Target, a TipAS antibiotic-recognition domain-containing protein from Colwelliaceae: MSDNKQVSDSNEFENEELERQEQLARERVGDDKVDQRLEQLANLSMEDTMELKEKADAFNAELAKASEFAFDSTEMQAVVQQYLAYTTFALSKLQNKAILVNAEKFKAMANSIANDADQQANFEQLAPGLAQRFSDAMMHYAEQKLD

Starting design, a 92-residue minibinder: MSKEVREELRRDTLEDLKKFSVAAAKERFKETGDKVGEKKLLDALEGLVGVFAYIVDDILDDAEAAGGEQAARLELPYLLSKAKLIVKAMAQ

Structure prediction before any mutation:
Amino acid sequence: MSDNKQVSDSNEFENEELERQEQLARERVGDDKVDQRLEQLANLSMEDTMELKEKADAFNAELAKASEFAFDSTEMQAVVQQYLAYTTFALSKLQNKAILVNAEKFKAMANSIANDADQQANFEQLAPGLAQRFSDAMMHYAEQKLD
Amino acid sequence: MSKEVREELRRDTLEDLKKFSVAAAKERFKETGDKVGEKKLLDALEGLVGVFAYIVDDILDDAEAAGGEQAARLELPYLLSKAKLIVKAMAQ
Repeated sequence: MSDNKQVSDSNEFENEELERQEQLARERVGDDKVDQRLEQLANLSMEDTMELKEKADAFNAELAKASEFAFDSTEMQAVVQQYLAYTTFALSKLQNKAILVNAEKFKAMANSIANDADQQANFEQLAPGLAQRFSDAMMHYAEQKLD
Repeated sequence: MSKEVREELRRDTLEDLKKFSVAAAKERFKETGDKVGEKKLLDALEGLVGVFAYIVDDILDDAEAAGGEQAARLELPYLLSKAKLIVKAMAQ
């Protein structure tokens, strides 16, 4: 009929596309996995997201102060401990339960920081080479405190 | 899945939600000009984006383990759309 209702038809088309995308995702990864991820999103309160932001800001401020220290320095290791606390808090909110980040997982996170360009950029803007140095600091922490 | 594809999917997904969140916060307070309220909402939405990144990384890790770039390309847009509904709800 008339294109004058294109906005209404566009909303119906977008809804059909979203339903199709959901069905394809469920077929590929399973209903339980899709439901789990949607539940994680649905459980977050505004208060939780504000606290996550505050913790991220505190970490970034301390990282900036420690940015020139060696990977195994007391100063850098304290910032790594703060990062572990932030990550543990974030995961506990997503999974709605207490979470323990073991050495293997923490080392995998360290590898991602050293090798993912998007994550590297967040560290390199504070100091050249900080992404690799913070990754080394996380590896050191995992070996000393989490193994 | 190649390192370059993983990085592109991660960046594009998170940037989309970030841009959507900024727009939602500005739209919410455009008529009153309440900059304090806008900043509070934007801070909460930045926290949401931060935790959403963990879910995105979980999807990408699963795709790498299962050899499933196509799985990530199906799941990420859907999950992003759901996250945008949450942003809208937080922005009222």

The site was mostly helical. Binder helix 2 laid V51, Y54 and I55 across a hydrophobic patch that included target L41, L44, L52, L91 and L94. Beside it lay the target's basic R28, K33 and R37, met by binder helices 2 and 3, while binder helix 1 reached an acidic stretch from target N115 to Q119. All structures and binding effects here were computed, not measured. Each candidate was made from the incumbent, the best design up to that point.

## Candidate 1: A71->G

Taken alone, A71->G was predicted to bind about as tightly as the starting design, which remained the incumbent. In helix 3, the alanine had rested against target R28, while glycine kept no stable contact. That methyl group apparently contributed little.

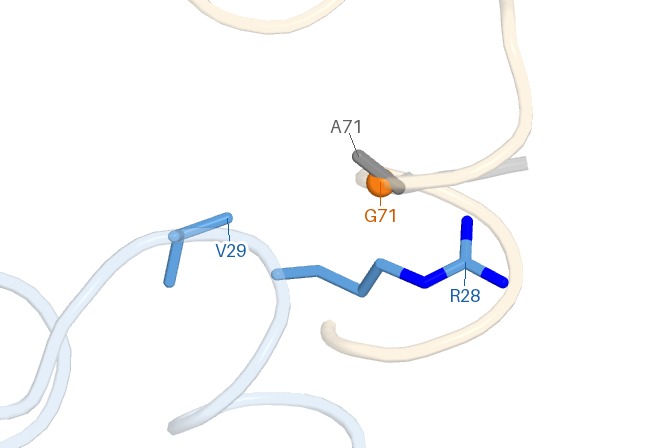
A71->G beside target R28 and V29, with the old side chain in gray, the new in orange and target residues in blue. Here and below, any dashes link polar atoms that lie close in one sampled model; the text follows the consensus of the predictions, so the two can differ.

## Candidate 2: Y54->I

Per the model, Y54->I probably lowered affinity by a wide margin, and it was dropped. The helix 2 tyrosine had hydrogen-bonded to target T87 and nestled against T87, A90, L91 and L94. The shorter isoleucine, with no hydroxyl, reached only L94. Binder F52 also lost target L41, and binder L79 lost target R37.

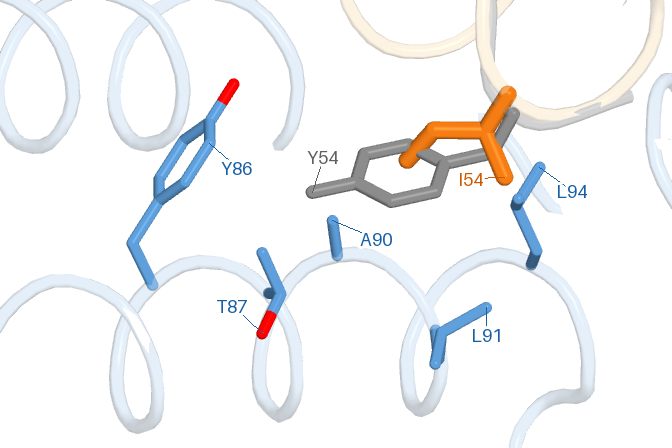
Y54->I among target Y86, T87, A90, L91 and L94.

## Candidate 3: Y54->L

Predicted engagement of the target waned sharply with Y54->L, so the incumbent stayed. Leucine likewise kept only target L94, and contacts with target L41 and L24 lapsed elsewhere. Together, the two aliphatic replacements suggested that hydrophobicity was insufficient here, though they did not separate the value of the ring from that of its hydroxyl.

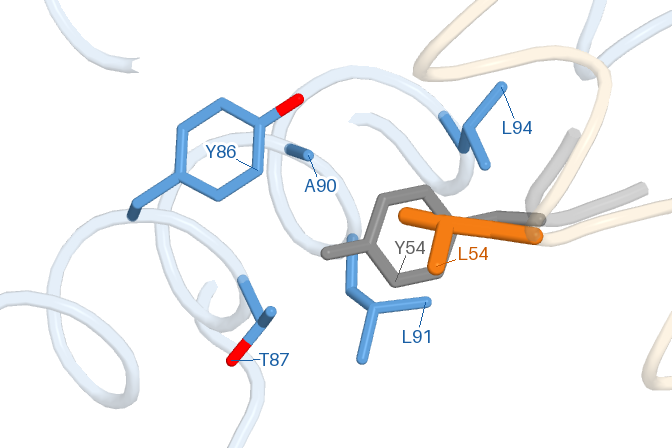
Y54->L among target Y86, T87, A90, L91 and L94.

## Candidate 4: E75->D

The computed call for E75->D was that binding went down, and it was set aside. The helix 3 glutamate had formed a salt bridge with target R37, whereas aspartate paired with target R28. Binder L79 also lost target R37, and binder F52 lost target L41. Since the charge was conserved, shorter reach was the likely problem.

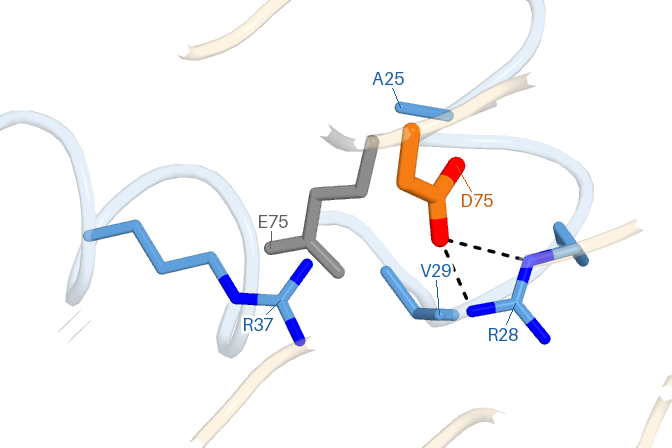
E75->D near target A25, R28, V29 and R37.

## Candidate 5: I55->F

Against the incumbent, I55->F was predicted to make a far poorer binder and was not kept. In helix 2, isoleucine had fitted among target R37, Q40, L41 and L94, of which phenylalanine retained Q40 and L94. Farther away, binder K3 and E7 lost their hydrogen bonds to the target backbone, while binder K88 gained a salt bridge to target E14. Such distant changes suggested that the bulky ring had shifted the whole binder.

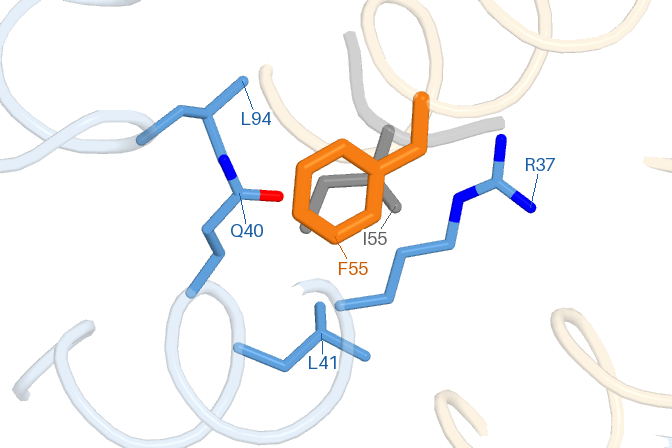
I55->F among target R37, Q40, L41 and L94.

## Candidate 6: L74->W

For L74->W, modelled binding moved in neither direction, and leucine stayed. The helix 3 tryptophan preserved leucine's contacts with target L24 and R28 and added A25. There seemed to be room for a large ring, but no reward for the extra contact.

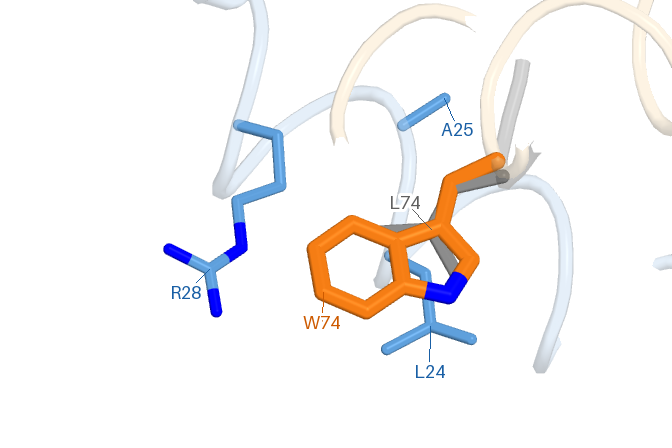
L74->W beside target L24, A25 and R28.

## Candidate 7: R10->K

On its own, R10->K was expected to bind less tightly than the incumbent and was discarded. The helix 1 arginine had lain against target Q119, while lysine formed a salt bridge with target D116. Binder D57 came close to that same acid, and binder L48 and F52 lost target T49 and L41, respectively. These costs may have outweighed the new pairing.

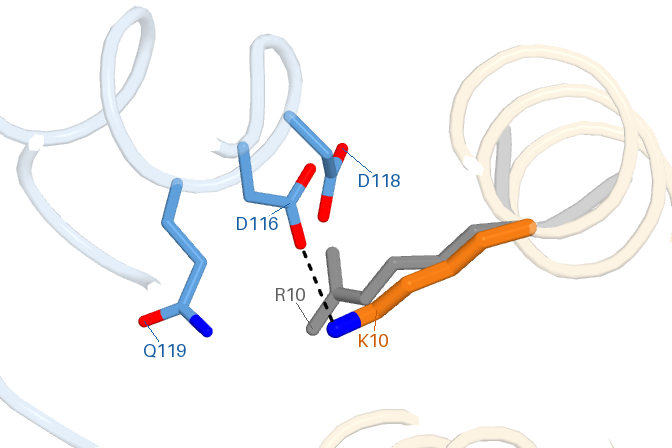
R10->K near target D116, D118 and Q119.

## Candidate 8: E7->R

According to the model, E7->R probably reduced affinity, so glutamate stayed. This helix 1 acid had sat near the like-charged target D116, but had also hydrogen-bonded to the backbone of target A117. Arginine traded that bond for a salt bridge with target D118. Among other rearrangements, binder Y78 lost its hydrogen bond to target E22. Better local charge matching apparently did not cover the losses.

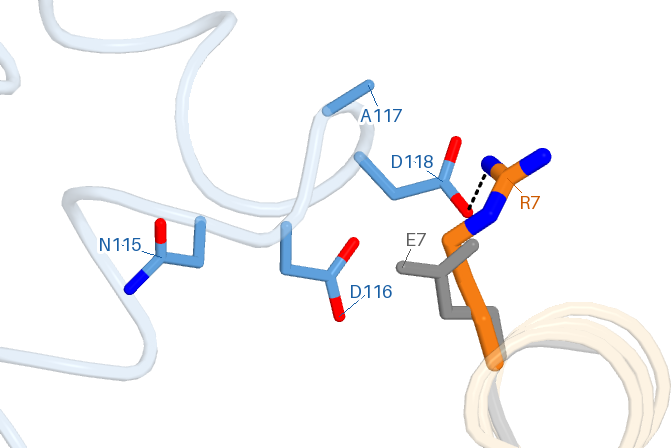
E7->R near target N115, D116, A117 and D118.

## Candidate 9: I86->K

Predicted engagement intensified with I86->K, which became the incumbent. In helix 3, isoleucine had touched only target L41. Lysine lay along both L41 and L44 and hydrogen-bonded to their backbones, while binder M90 gained target T49. The benefit plausibly came from a long aliphatic stem that preserved packing while delivering an amine to backbone carbonyls.

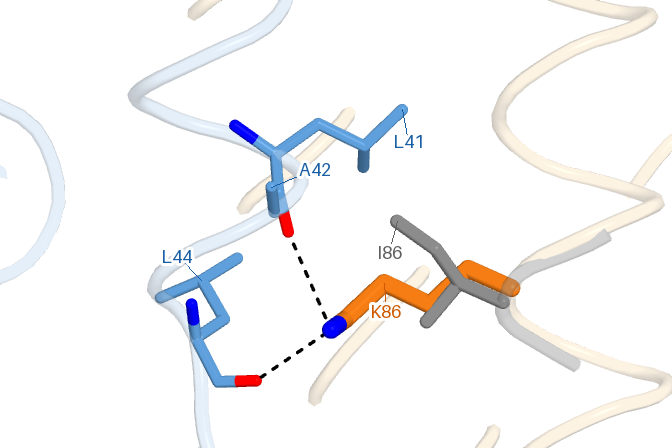
I86->K beside target L41, A42 and L44.

## Candidate 10: G68->D

The model's call for G68->D was that binding went up, making I86->K + G68->D the incumbent. The loop glycine had only grazed target R28, whereas aspartate formed a salt bridge with it. Binder Y78 gained target A25, although binder D58 lost its bridge to target R37 and binder A71 loosened from R28. Giving that arginine an acidic partner probably drove the gain.

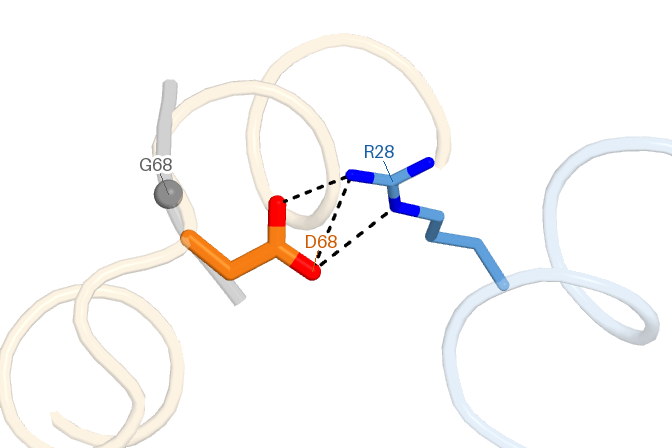
G68->D beside target R28.

## Candidate 11: Q92->S

Q92->S was predicted to leave the incumbent's binding essentially unchanged and was not adopted. Neither residue held a stable target contact from the binder's C-terminus. The bridge from binder D58 to target R37 returned without evident benefit.

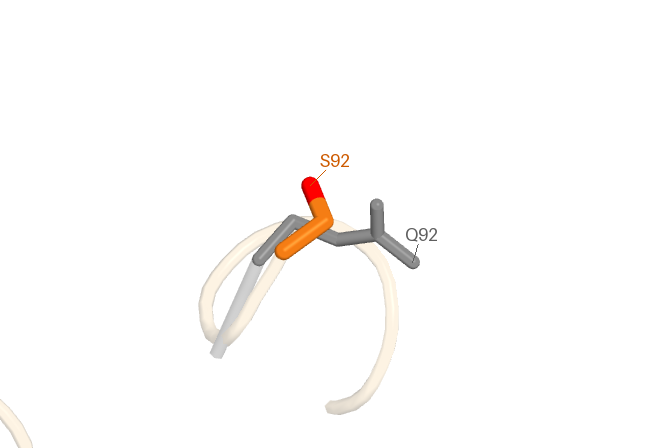
Q92->S, with no target residue close enough to be drawn.

## Candidate 12: S81->A

For S81->A, computed binding showed no clear direction, and serine stayed. The helix 3 hydroxyl had hydrogen-bonded to target Q21, while alanine merely brushed L18 and Q21. That bond seemed dispensable, perhaps because water could satisfy the same groups.

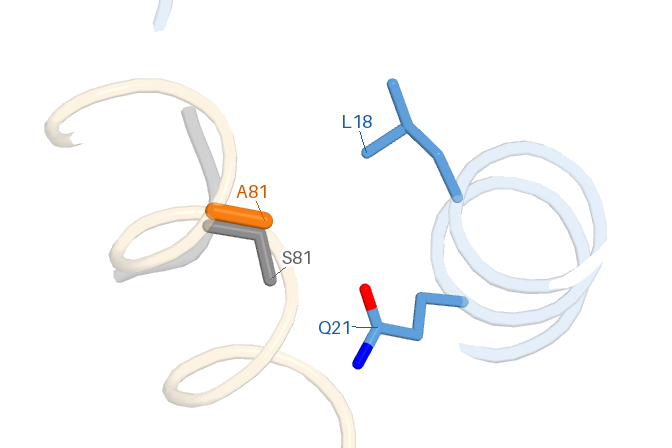
S81->A near target L18 and Q21.

## Candidate 13: L79->Y

As a single change to the incumbent, L79->Y was predicted to loosen binding and was dropped. The helix 3 leucine had leaned on target R37. Tyrosine added target V34 and L38 and a hydrogen bond to the V34 backbone. However, binder I55 lost target Q40, binder E75 lost its packing against target R37, and binder Y78 lost its hydrogen bond to target E22. The ring may have gained contacts by crowding its neighbours.

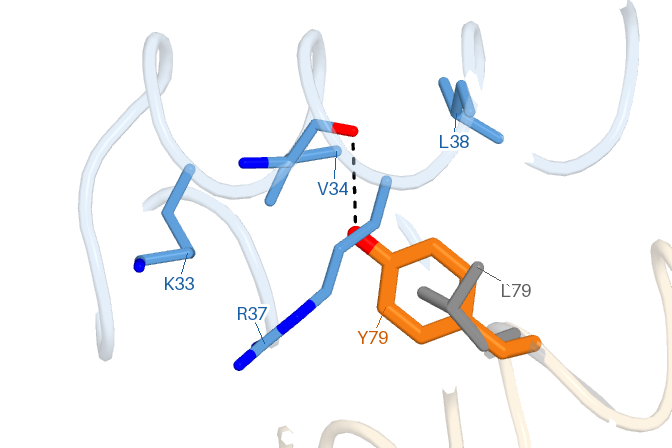
L79->Y among target K33, V34, R37 and L38.

## Candidate 14: E75->M

Per the model, E75->M probably did not alter affinity, and the incumbent stood. Glutamate had touched target V29 and R37 and formed a salt bridge with the latter. Methionine gave up the bridge, kept both contacts and added target V34, while binder D58 paired with R37 again. Read alongside E75->D, tested on the starting design, this suggested that length mattered more than charge here.

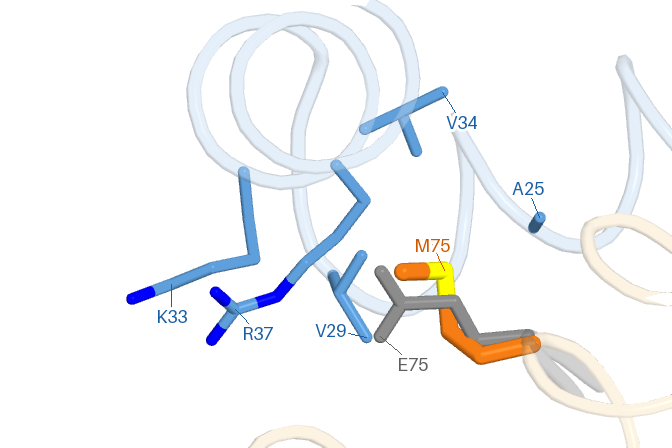
E75->M among target A25, V29, K33, V34 and R37.

## Candidate 15: D43->E

Modelled engagement persisted at about the same level with D43->E, which was not carried forward. The helix 2 aspartate had contacted target M50 and K53, and glutamate kept only K53. The M50 contact appeared to matter little at this position.

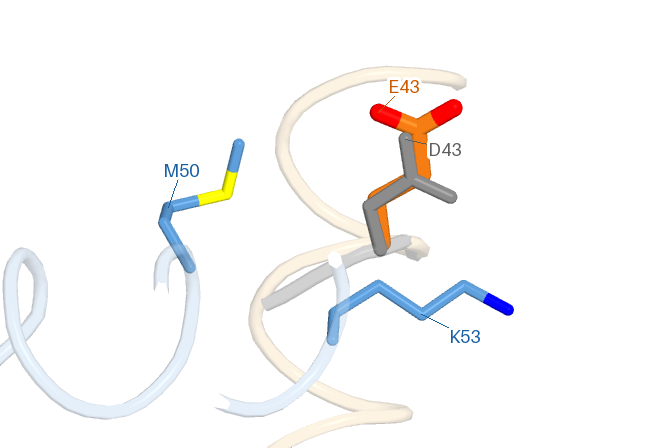
D43->E beside target M50 and K53.

## Candidate 16: A71->G

The computed call for A71->G, now on the I86->K + G68->D incumbent, was flat, so alanine stayed. Both residues only skimmed target R28 and V29, consistent with a minor role in either background.

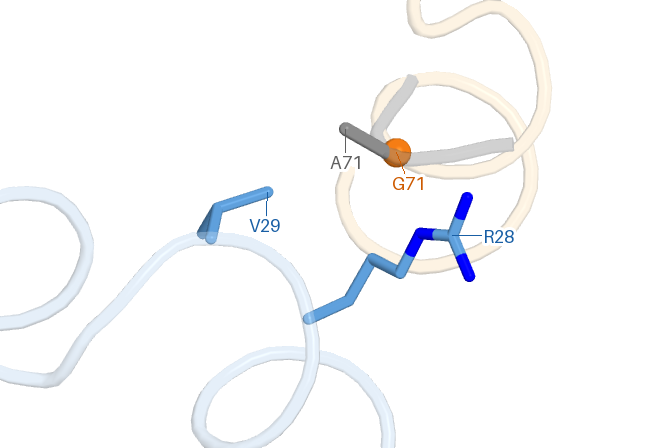
A71->G near target R28 and V29.

## Candidate 17: D62->Q

Against the incumbent, D62->Q was predicted to give a comparable binder and was not retained. The helix 2 aspartate had formed salt bridges with target K33 and R37. Glutamine rested against K33 and hydrogen-bonded to it. Amid other contact shifts, binder D58 regained its bridge to target R37, which may have compensated.

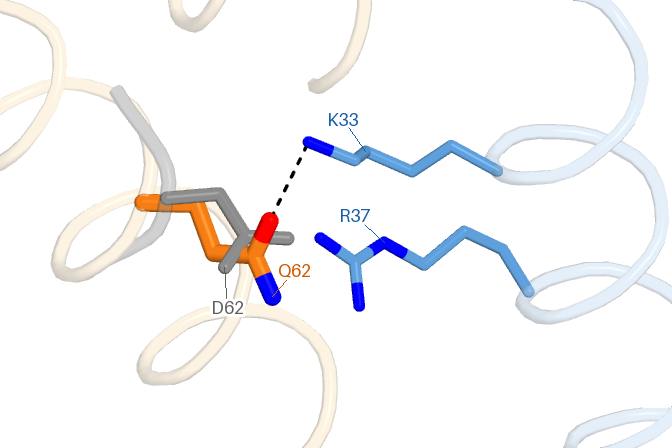
D62->Q near target K33 and R37.

## The resulting design

The best design overall carried I86->K + G68->D: MSKEVREELRRDTLEDLKKFSVAAAKERFKETGDKVGEKKLLDALEGLVGVFAYIVDDILDDAEAAGDEQAARLELPYLLSKAKLKVKAMAQ

It was predicted to bind far better than the start, and its interface was modelled with confidence.

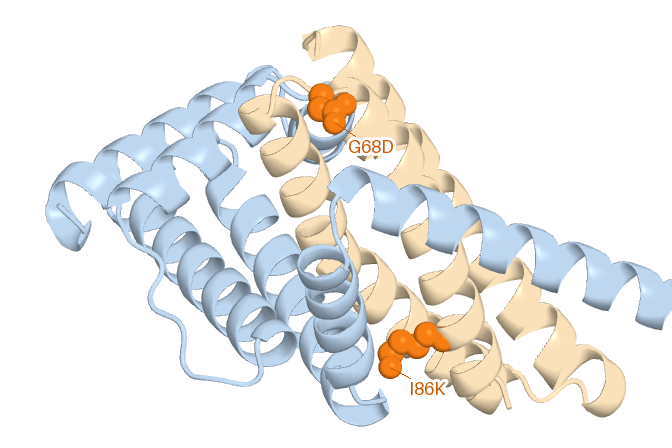
The whole final complex, with the target in pale blue, the binder in pale orange and binder D68 and K86 as orange spheres.

## What the target wanted

At the hydrophobic patch around target L41 and L94, the predictions favored tyrosine at binder position 54, reaching target T87, and a compact isoleucine at 55. They also favored lysine at binder 86 for the backbone of target L41 and L44, and an acid at binder 68 for target R28. Near target R37, they preferred leucine to tyrosine at binder 79 and a long side chain, acidic or nonpolar, at 75. Binder V51 and Y78 made broad contacts but were never varied, while binder 43, 62, 71, 74, 81 and 92 tolerated the mutations tried.

The predictions weighed most heavily against isoleucine or leucine at binder 54 and phenylalanine at 55. They also argued against shortening binder 75, and against R10->K and E7->R, whose new salt bridges came with lost contacts elsewhere.